Student: The target is the ribbon-helix-helix domain antitoxin of a Bacteroidaceae toxin-antitoxin system.

Target sequence: MAKIIEYKTLKKRIVRAISKGNHSTKYIIEAVECELQYRDFCRAIAELQCEGIVSYSDELEGYYLTK

Starting antibody Fv: VH: QVQLQESGPGLVEPSGTLSLTCAVSGGSVSGLHVWTWVRQTPGTGLEWIGEINPLGRTNYNPSLKSRVTISVDKSKNQFSLKLSSVIAADTAAYYCARRLNLGAGFDYWGQGTLVTVSS VL: DIQMTQSPSSLSASVGDRVSITCRASQNISKYLNWYQQKPGKAPKLLINAASNLASGVPSRVSGSGSGTDFTLTISSLQSEDFATYYCQQANSDPLTFGQGTKVEIK

The predicted pose of the binder on its target:
Amino acid sequence: MAKIIEYKTLKKRIVRAISKGNHSTKYIIEAVECELQYRDFCRAIAELQCEGIVSYSDELEGYYLTK
Amino acid sequence: QVQLQESGPGLVEPSGTLSLTCAVSGGSVSGLHVWTWVRQTPGTGLEWIGEINPLGRTNYNPSLKSRVTISVDKSKNQFSLKLSSVIAADTAAYYCARRLNLGAGFDYWGQGTLVTVSS
Amino acid sequence: DIQMTQSPSSLSASVGDRVSITCRASQNISKYLNWYQQKPGKAPKLLINAASNLASGVPSRVSGSGSGTDFTLTISSLQSEDFATYYCQQANSDPLTFGQGTKVEIK
């Protein structure tokens, strides 16, 4: 059973997973191990985009670090 | 560029099953986006039917939940809707649509297809 | 379910007019409110994502504002292509729900 990740830690792990080459929602979620927290993932990734840390690319079909 | 196109029978008999397919081109159906079915009538307006997320989990409108099945066929790059035990009130224009995640709007829609349930 | 109520249900306006459409949610939806434009026989087209962010290709005369329960779509100088029906939609909670629509007609 997957462990529930505290929200602040979840955001940090998402950034780390993207930095290691995970760009699709499925691959990021698998790398972070947050399958039980899909709603939290969606909120966290949206916040990271608003903060200018993560960008979504439709052309590349994935999430990338902005900086 | 991403394009969505609905297909399926436009006429369904009462108590039958409405079955539609959405073909996705210019992008992948798997792993990133949420794939959604929405219907529209003049009387009820726009109604969310349900969707399938990048993990393959479905979420359905409680008003339709017992009658709805949404699935993905990765090999054909398509997703589908089945609505069982149809009645006249299920007559509507049916749209497939895409959104990035749970908080986002639907950025691509199919052209829509009218399905009539005739008595 | 979160009910979305638009005002007005319809309005008549002339090219060049400033028009505003409001959308009220029955409970707090933060900024998870989207706006669509729909013309007869066509699918809805996304105009505004997350209360205020213009979708790609949407002209700058279209804007959105609000958070919580009260949201506004504004067209600053109405053009002929803006005569359509407009819908708001909340994406905060399942089931996703739409407003009843606002029809903008030529006067």
């Amino acid at each position: 059973m997957a462990k529930i990740i505290e929200y602040k830690t979840l955001k940090k792990r998402i950034v780390r997973a993207i930095s290691k080459g995970n760009h699709s929602t499925k691959y990021i979620i698998e790398a972070v191990e947050c399958e039980l927290q899909y709603r939290d993932f969606c909120r966290a990734i949206a916040e990271l985009q608003c903060e200018g840390i993560v960008s979504y690319s439709d052309e590349l079909e994935g999430y990338y670090l902005t900086k | 560029q991403v394009q969505l196109q609905e297909s399926g029978p436009g006429l369904v008999e009462p108590s039958g099953t409405l079955s539609l397919t959405c073909a996705v081109s210019g992008g992948s159906v798997s792993g990133l986006h949420v794939w959604t079915w929405v219907r529209q009538t003049p009387g009820t307006g726009l109604e969310w039917i349900g969707e399938i997320n990048p993990l393959g989990r479905t979420n359905y409108n409680p008003s339709l939940k017992s009658r709805v099945t949404i699935s993905v066929d990765k090999s054909k790059n398509q997703f589908s809707l089945k609505l069982s035990s149809v009645i006249a009130a299920d007559t509507a224009a049916y749209y497939c649509a895409r959104r990035l995640n749970l908080g986002a709007g639907f950025d691509y829609w199919g052209q829509g297809t009218l399905v009539t349930v005739s008595s | 379910d979160i009910q979305m109520t638009q005002s007005p249900s319809s309005l008549s306006a002339s090219v060049g007019d400033r028009v505003s459409i409001t959308c009220r949610a029955s409970q707090n939806i933060s900024k998870y409110l989207n706006w669509y434009q729909q013309k007869p026989g066509k699918a809805p087209k996304l105009l505004i994502n997350a209360a205020s962010n213009l979708a790609s290709g949407v002209p700058s005369r279209v804007s959105g504002s609000g958070s919580g329960t009260d949201f506004t779509l504004t067209i600053s100088s109405l053009q002929s292509e803006d005569f359509a029906t407009y819908y708001c939609q909340q994406a905060n909670s399942d089931p996703l729900t739409f407003g009843q629509g606002t029809k903008v007609e030529i006067k």

Every structure discussed here, like every gain, loss or lack of change, is computed rather than measured.

With each chain numbered sequentially, what does VH His33Tyr do?

Tutor: It scores far below the starting design. VH His33, in CDR-H1, hydrogen-bonds to target Tyr56. The larger tyrosine may not fit there, but the mutant cannot be placed reliably on the target, so that is only an inference.

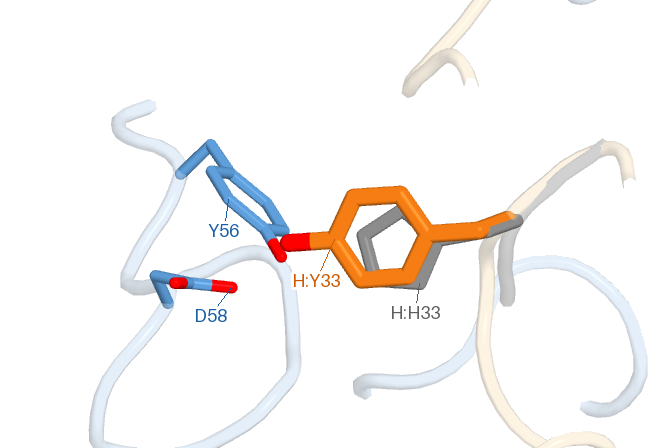
VH His33Tyr is overlaid on the earlier pose near target Tyr56 and Asp58, with the old side chain gray, the new one orange and the target's residues blue. Throughout, dashed lines are the polar contacts of just the one model drawn; the text follows the consensus of the predictions, so the two can differ.

Student: What about VL Tyr32Asn, in CDR-L1?

Tutor: That is predicted to be very damaging. The tyrosine has no consistent target contact and the mutant's binding mode is uncertain, so the contacts don't explain the drop.

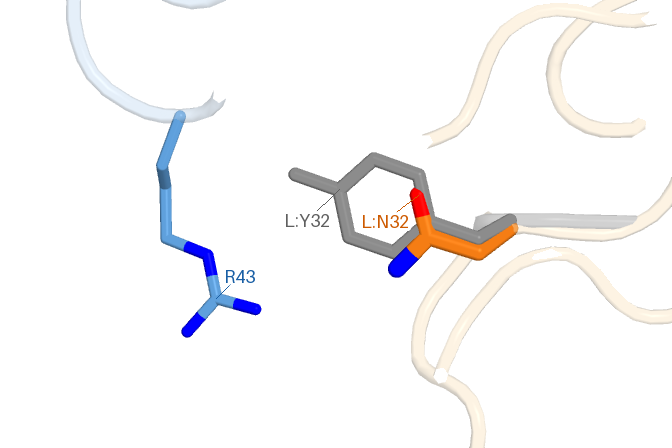
VL Tyr32Asn is overlaid on the earlier pose beside target Arg43.

Student: And VH Asn101Arg, in CDR-H3?

Tutor: It also scores far below the start. The asparagine rests against target Cys42 and hydrogen-bonds to target Tyr63. A long, charged arginine may be hard to accommodate, though there is no dependable model of where it goes.

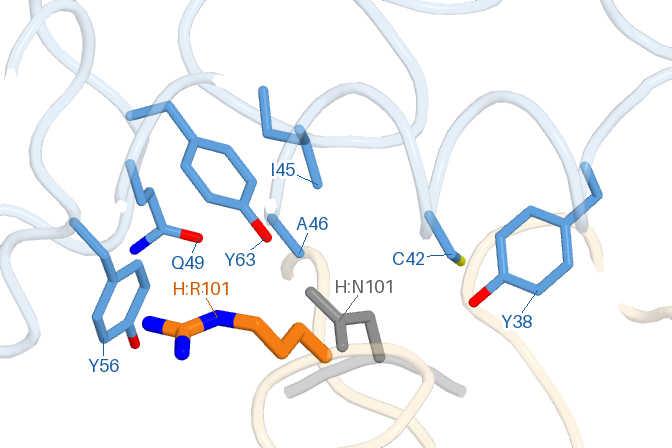
VH Asn101Arg is overlaid on the earlier pose among target residues including Cys42, Tyr56 and Tyr63.

Student: How does VH Leu100Ile fare, next door?

Tutor: It is predicted to be severely damaging. The leucine lies against target Tyr56 and Tyr63, while the mutant has no trustworthy placement. Isoleucine is similarly hydrophobic but branches closer to the backbone, so shape probably matters against these rings.

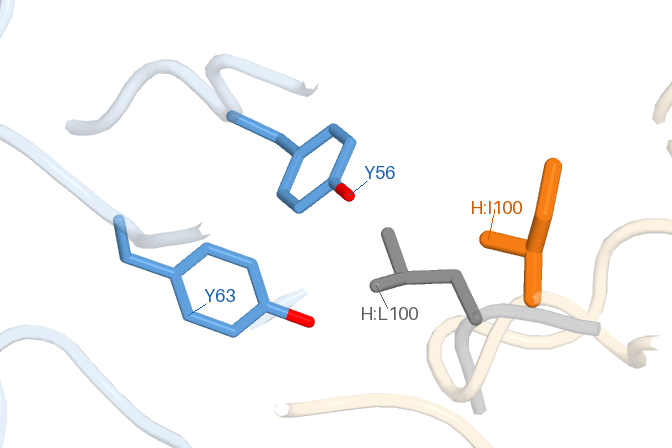
VH Leu100Ile is overlaid on the earlier pose with target Tyr56 and Tyr63.

Student: What happens with VH Gly103Phe?

Tutor: It scores far above the start and becomes the working design. This CDR-H3 glycine has no lasting contact, whereas phenylalanine covers Arg39, Cys42 and Arg43 on a target helix. The ring probably buries the cysteine and the arginines' hydrocarbon stems, outweighing the loss of the hydrogen bond from VH Asn101 to target Tyr63.

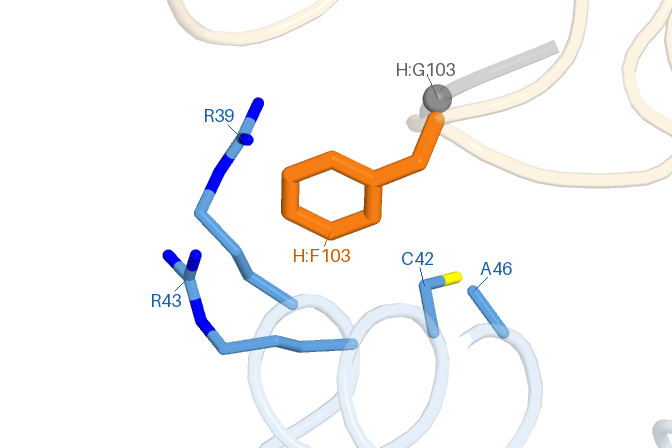
VH Gly103Phe is shown with target Arg39, Cys42, Arg43 and Ala46.

Student: What does VL Ile29Val do?

Tutor: It is predicted to be tolerated, with no real change. Neither side chain at this CDR-L1 position consistently reaches the target, and the working design keeps isoleucine.

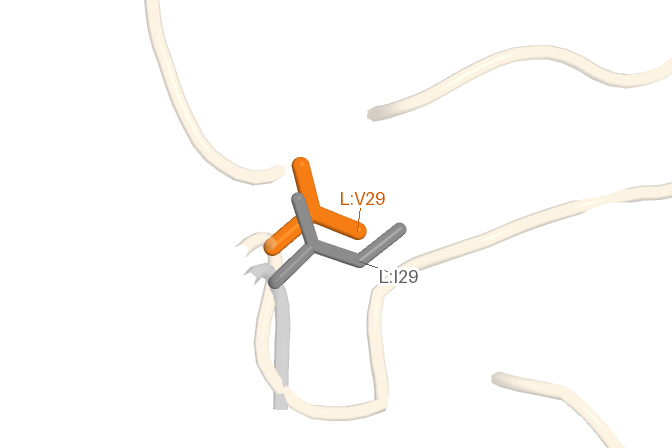
VL Ile29Val is shown with no target residue close enough to draw.

Student: And VL Tyr32Phe?

Tutor: This mutant scores about level with the working design and is not kept. Tyrosine now grazes target Arg43 and Glu47, while phenylalanine settles against target Arg43 and Ala46. VL Asn92 gains a hydrogen bond to target Arg43, and VH Leu55 meets target Tyr38, but the backbone of VH Gly31 and Leu32 loses its hydrogen bonds to the target's Thr25 and Lys26 stretch. These shifts may cancel, and the tyrosine hydroxyl seems dispensable.

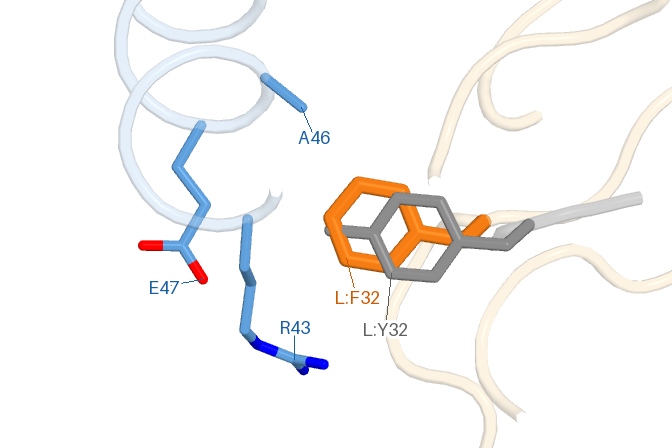
VL Tyr32Phe appears with target Arg43, Ala46 and Glu47.

Student: How does VH Phe103Ile compare?

Tutor: It scores below the working design. Isoleucine touches target Arg43 and Ala46 but gives up Arg39 and Cys42. New contacts from VL Tyr32 and Asn92 to target Arg43 don't compensate, which suggests that a broad ring covers this patch better than a compact, branched side chain.

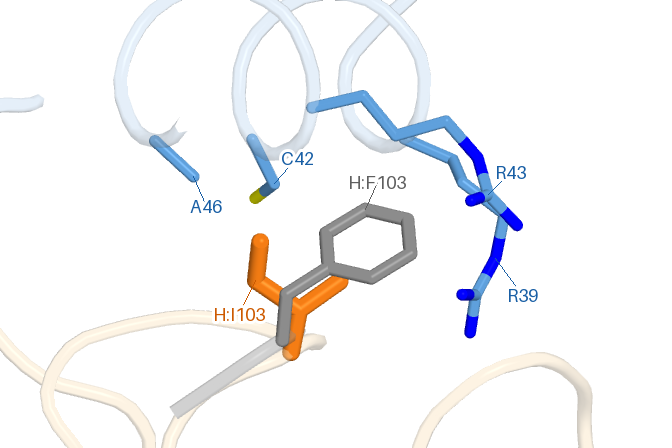
VH Phe103Ile is drawn beside target Arg39, Cys42, Arg43 and Ala46.

Student: What about VH Ser28Thr, in CDR-H1?

Tutor: The edit is predicted to be tolerated but brings no gain, so serine stays. Threonine keeps the backbone hydrogen bond to target Glu61 and also bonds to it through its side chain. Such a bond may add little when water is an equally good partner.

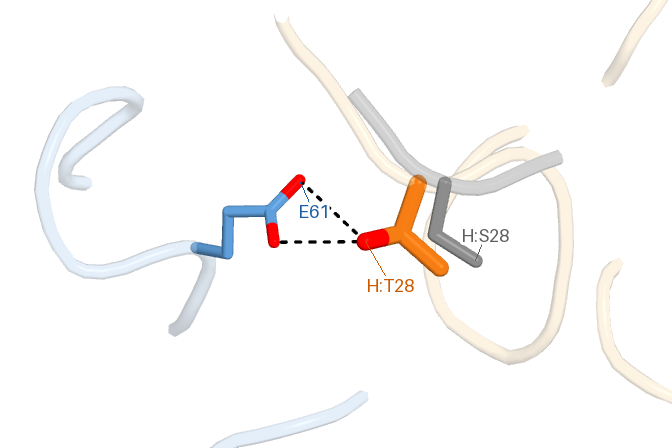
VH Ser28Thr is shown with target Glu61.

Student: What is the prediction for VH Phe103Asp?

Tutor: It scores far below the working design. Aspartate touches target Arg43 and forms a salt bridge with it, and VL Tyr32 also meets that arginine, but the ring's contacts with target Arg39 and Cys42 are gone. Despite its positive charges, this patch appears to favor nonpolar coverage over charge pairing.

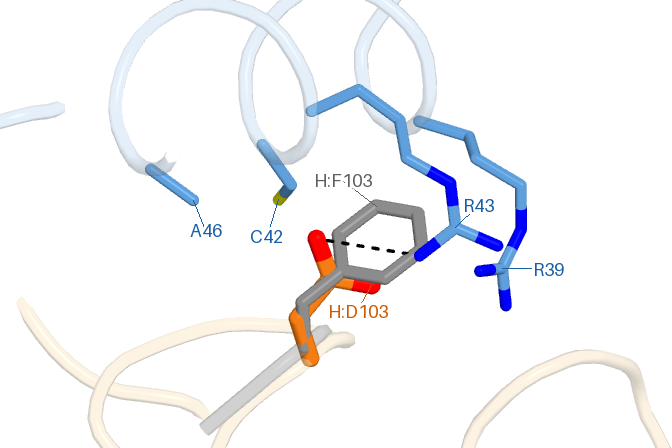
VH Phe103Asp appears with target Arg39, Cys42, Arg43 and Ala46.

Student: And VH Arg98His, in CDR-H3?

Tutor: It is predicted to be highly damaging. Arginine forms a salt bridge with target Asp58, while the shorter, mostly neutral histidine finds no stable partner. VH Leu100 also loses target Tyr63, and VH Gly31 its backbone bond to target Thr25. Arginine's reach and charge may help seat the neighboring contacts.

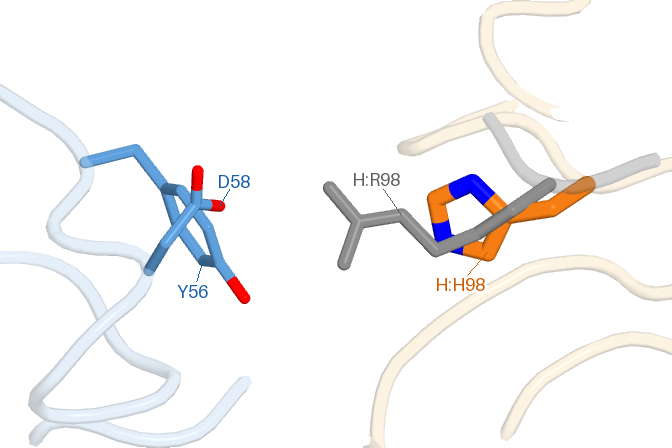
VH Arg98His is drawn with target Tyr56 and Asp58.

Student: What does VH His33Arg do?

Tutor: This mutant scores far below the working design. Arginine keeps the hydrogen bond to target Tyr56, lies against that residue and adds a salt bridge to target Asp58. CDR-H1 loses its backbone bonds to target Thr25 and Lys26, but VL Tyr32Phe loses those at no net cost, so the contacts leave the drop largely unexplained. Since tyrosine also does poorly at VH position 33, space may be limited.

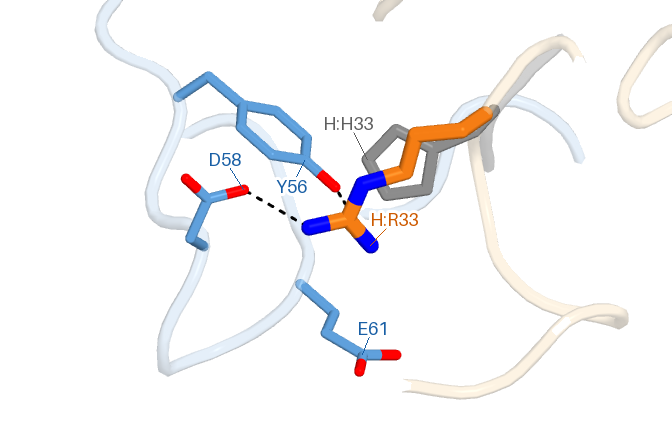
VH His33Arg is shown near target Tyr56, Asp58 and Glu61.

Student: How does VL Tyr32Trp fare?

Tutor: It is predicted to be advantageous and joins the working design. Where tyrosine only brushes target Arg43 and Glu47, tryptophan rests on Ala46 and Glu47. VH Leu55 gains target Tyr38, and VH framework Lys74 no longer sits near the like-charged target Lys26, although VH Gly31 loses its backbone bonds to target Thr25 and Lys26. A larger ring plausibly covers more of the helix, consistent with phenylalanine being neutral and asparagine, in the starting design, very damaging.

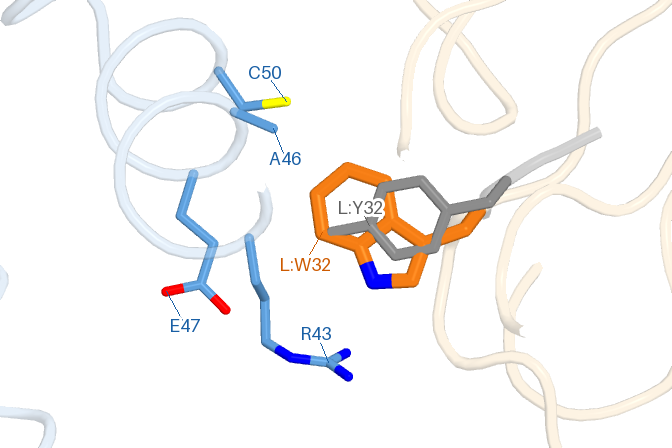
VL Tyr32Trp appears beside target Arg43, Ala46, Glu47 and Cys50.

Student: What about VH Asn101Trp?

Tutor: It scores below the working design. Asparagine touches only target Cys42, while tryptophan also reaches Ile45, Ala46, Gln49 and Tyr63. VH Gly31 regains its bond to target Lys26, but VH Leu32 loses target Tyr56, Gly62 and Tyr63. Bulk here may disturb the neighboring loop's fit, which would also agree with the arginine result.

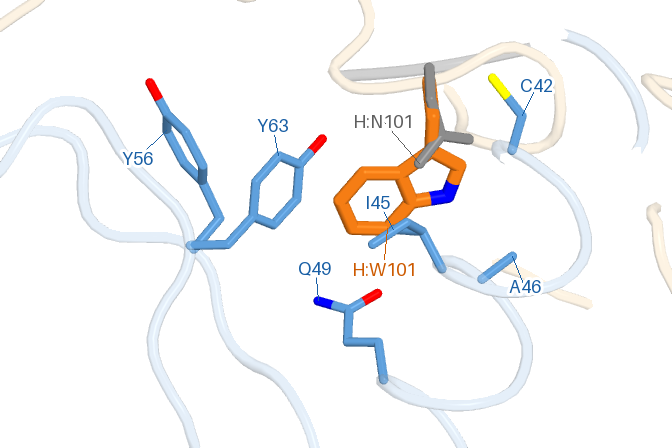
VH Asn101Trp is drawn with target Cys42, Ile45, Ala46, Gln49, Tyr56 and Tyr63.

Student: And VL Asp94Glu, in CDR-L3?

Tutor: It scores about the same, so aspartate stays. Either acid forms a salt bridge with target Arg39, suggesting some latitude in length. VH Arg57 gains a salt bridge to target Glu35 and a hydrogen bond to its backbone, without evident benefit.

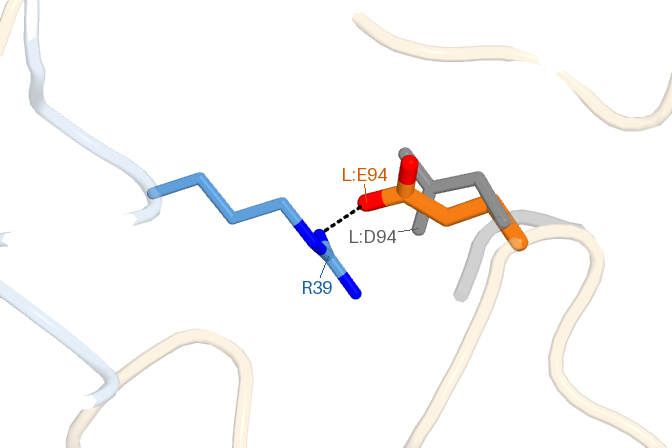
VL Asp94Glu is shown with target Arg39.

Student: What happens with VH Leu32Ser?

Tutor: It scores above the working design and is carried forward. This CDR-H1 leucine touches target Ser24, Thr25, Tyr56, Glu61, Gly62 and Tyr63. Serine still meets Tyr56 and hydrogen-bonds to the backbone and side chain of Thr25. The VH Ser30 backbone now bonds to target Lys26, and VH Arg57 to the backbone of target Glu35, while VH His33 loses its hydrogen bond to target Tyr56. A small hydroxyl group probably suits the polar groups at the start of this target helix better than leucine does.

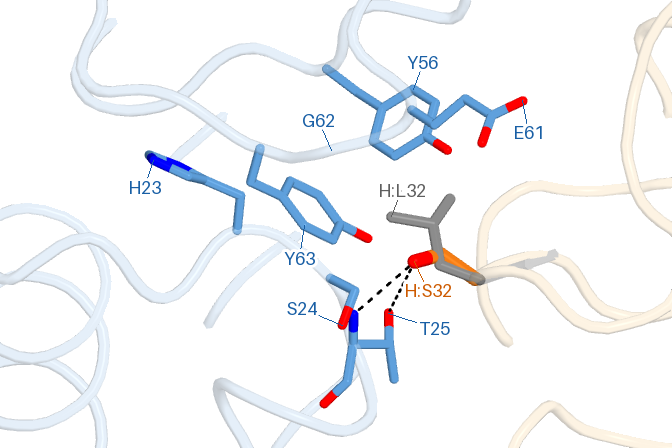
VH Leu32Ser appears among target residues including Ser24, Thr25, Tyr56 and Tyr63.

Student: What does VH Tyr108Arg do, in CDR-H3?

Tutor: It is predicted to be tolerated, with essentially no change, and is not adopted. Tyrosine only skims target Asp58, whereas arginine forms a salt bridge with it. That aspartate already pairs with VH Arg98, so another partner may add little.

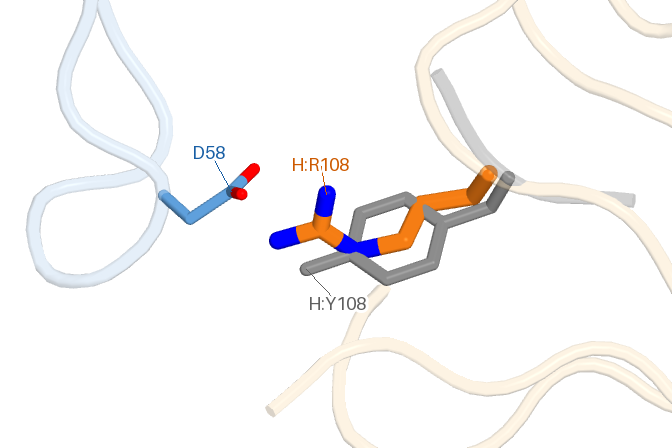
VH Tyr108Arg is drawn beside target Asp58.

Student: Which design comes out best overall?

Tutor: The one with VH Leu32Ser/Gly103Phe and VL Tyr32Trp, which scores far above the start and has a confidently predicted interface.

Its sequence: VH: QVQLQESGPGLVEPSGTLSLTCAVSGGSVSGSHVWTWVRQTPGTGLEWIGEINPLGRTNYNPSLKSRVTISVDKSKNQFSLKLSSVIAADTAAYYCARRLNLFAGFDYWGQGTLVTVSS VL: DIQMTQSPSSLSASVGDRVSITCRASQNISKWLNWYQQKPGKAPKLLINAASNLASGVPSRVSGSGSGTDFTLTISSLQSEDFATYYCQQANSDPLTFGQGTKVEIK

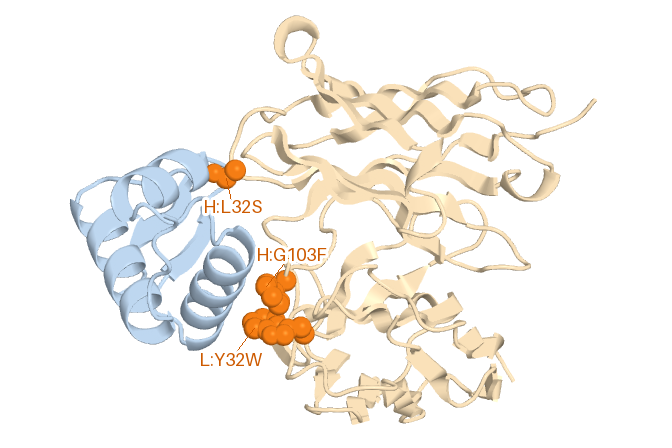
The whole final complex shows the target in pale blue and the antibody in pale orange, with VH Leu32Ser/Gly103Phe and VL Tyr32Trp as orange spheres.

Student: So what does this target want from a binder?

Tutor: The predictions favor broad aromatic side chains along the target helix from Arg39 to Cys50: VH Phe103 over target Arg39, Cys42 and Arg43, and VL Trp32 over target Ala46, Glu47 and Cys50. By target Thr25 they favor a small hydrogen-bonding residue, VH Ser32.

They also favor keeping VH Arg98 for target Asp58, VH Leu100 against target Tyr56 and Tyr63, VH His33 beside target Tyr56, and the modest VH Asn101 by target Cys42. Either acid serves at VL position 94, opposite target Arg39. VH Asn53, Pro54, Leu55 and Leu102 gather around target Tyr38, though no mutant tests them.

The predictions argue against larger residues at VH positions 33 and 101, isoleucine at VH 100 or 103, histidine at VH 98, and small polar replacements for either aromatic. Extra contacts alone are a poor guide, since none of the mutants with a new salt bridge scores above the working design.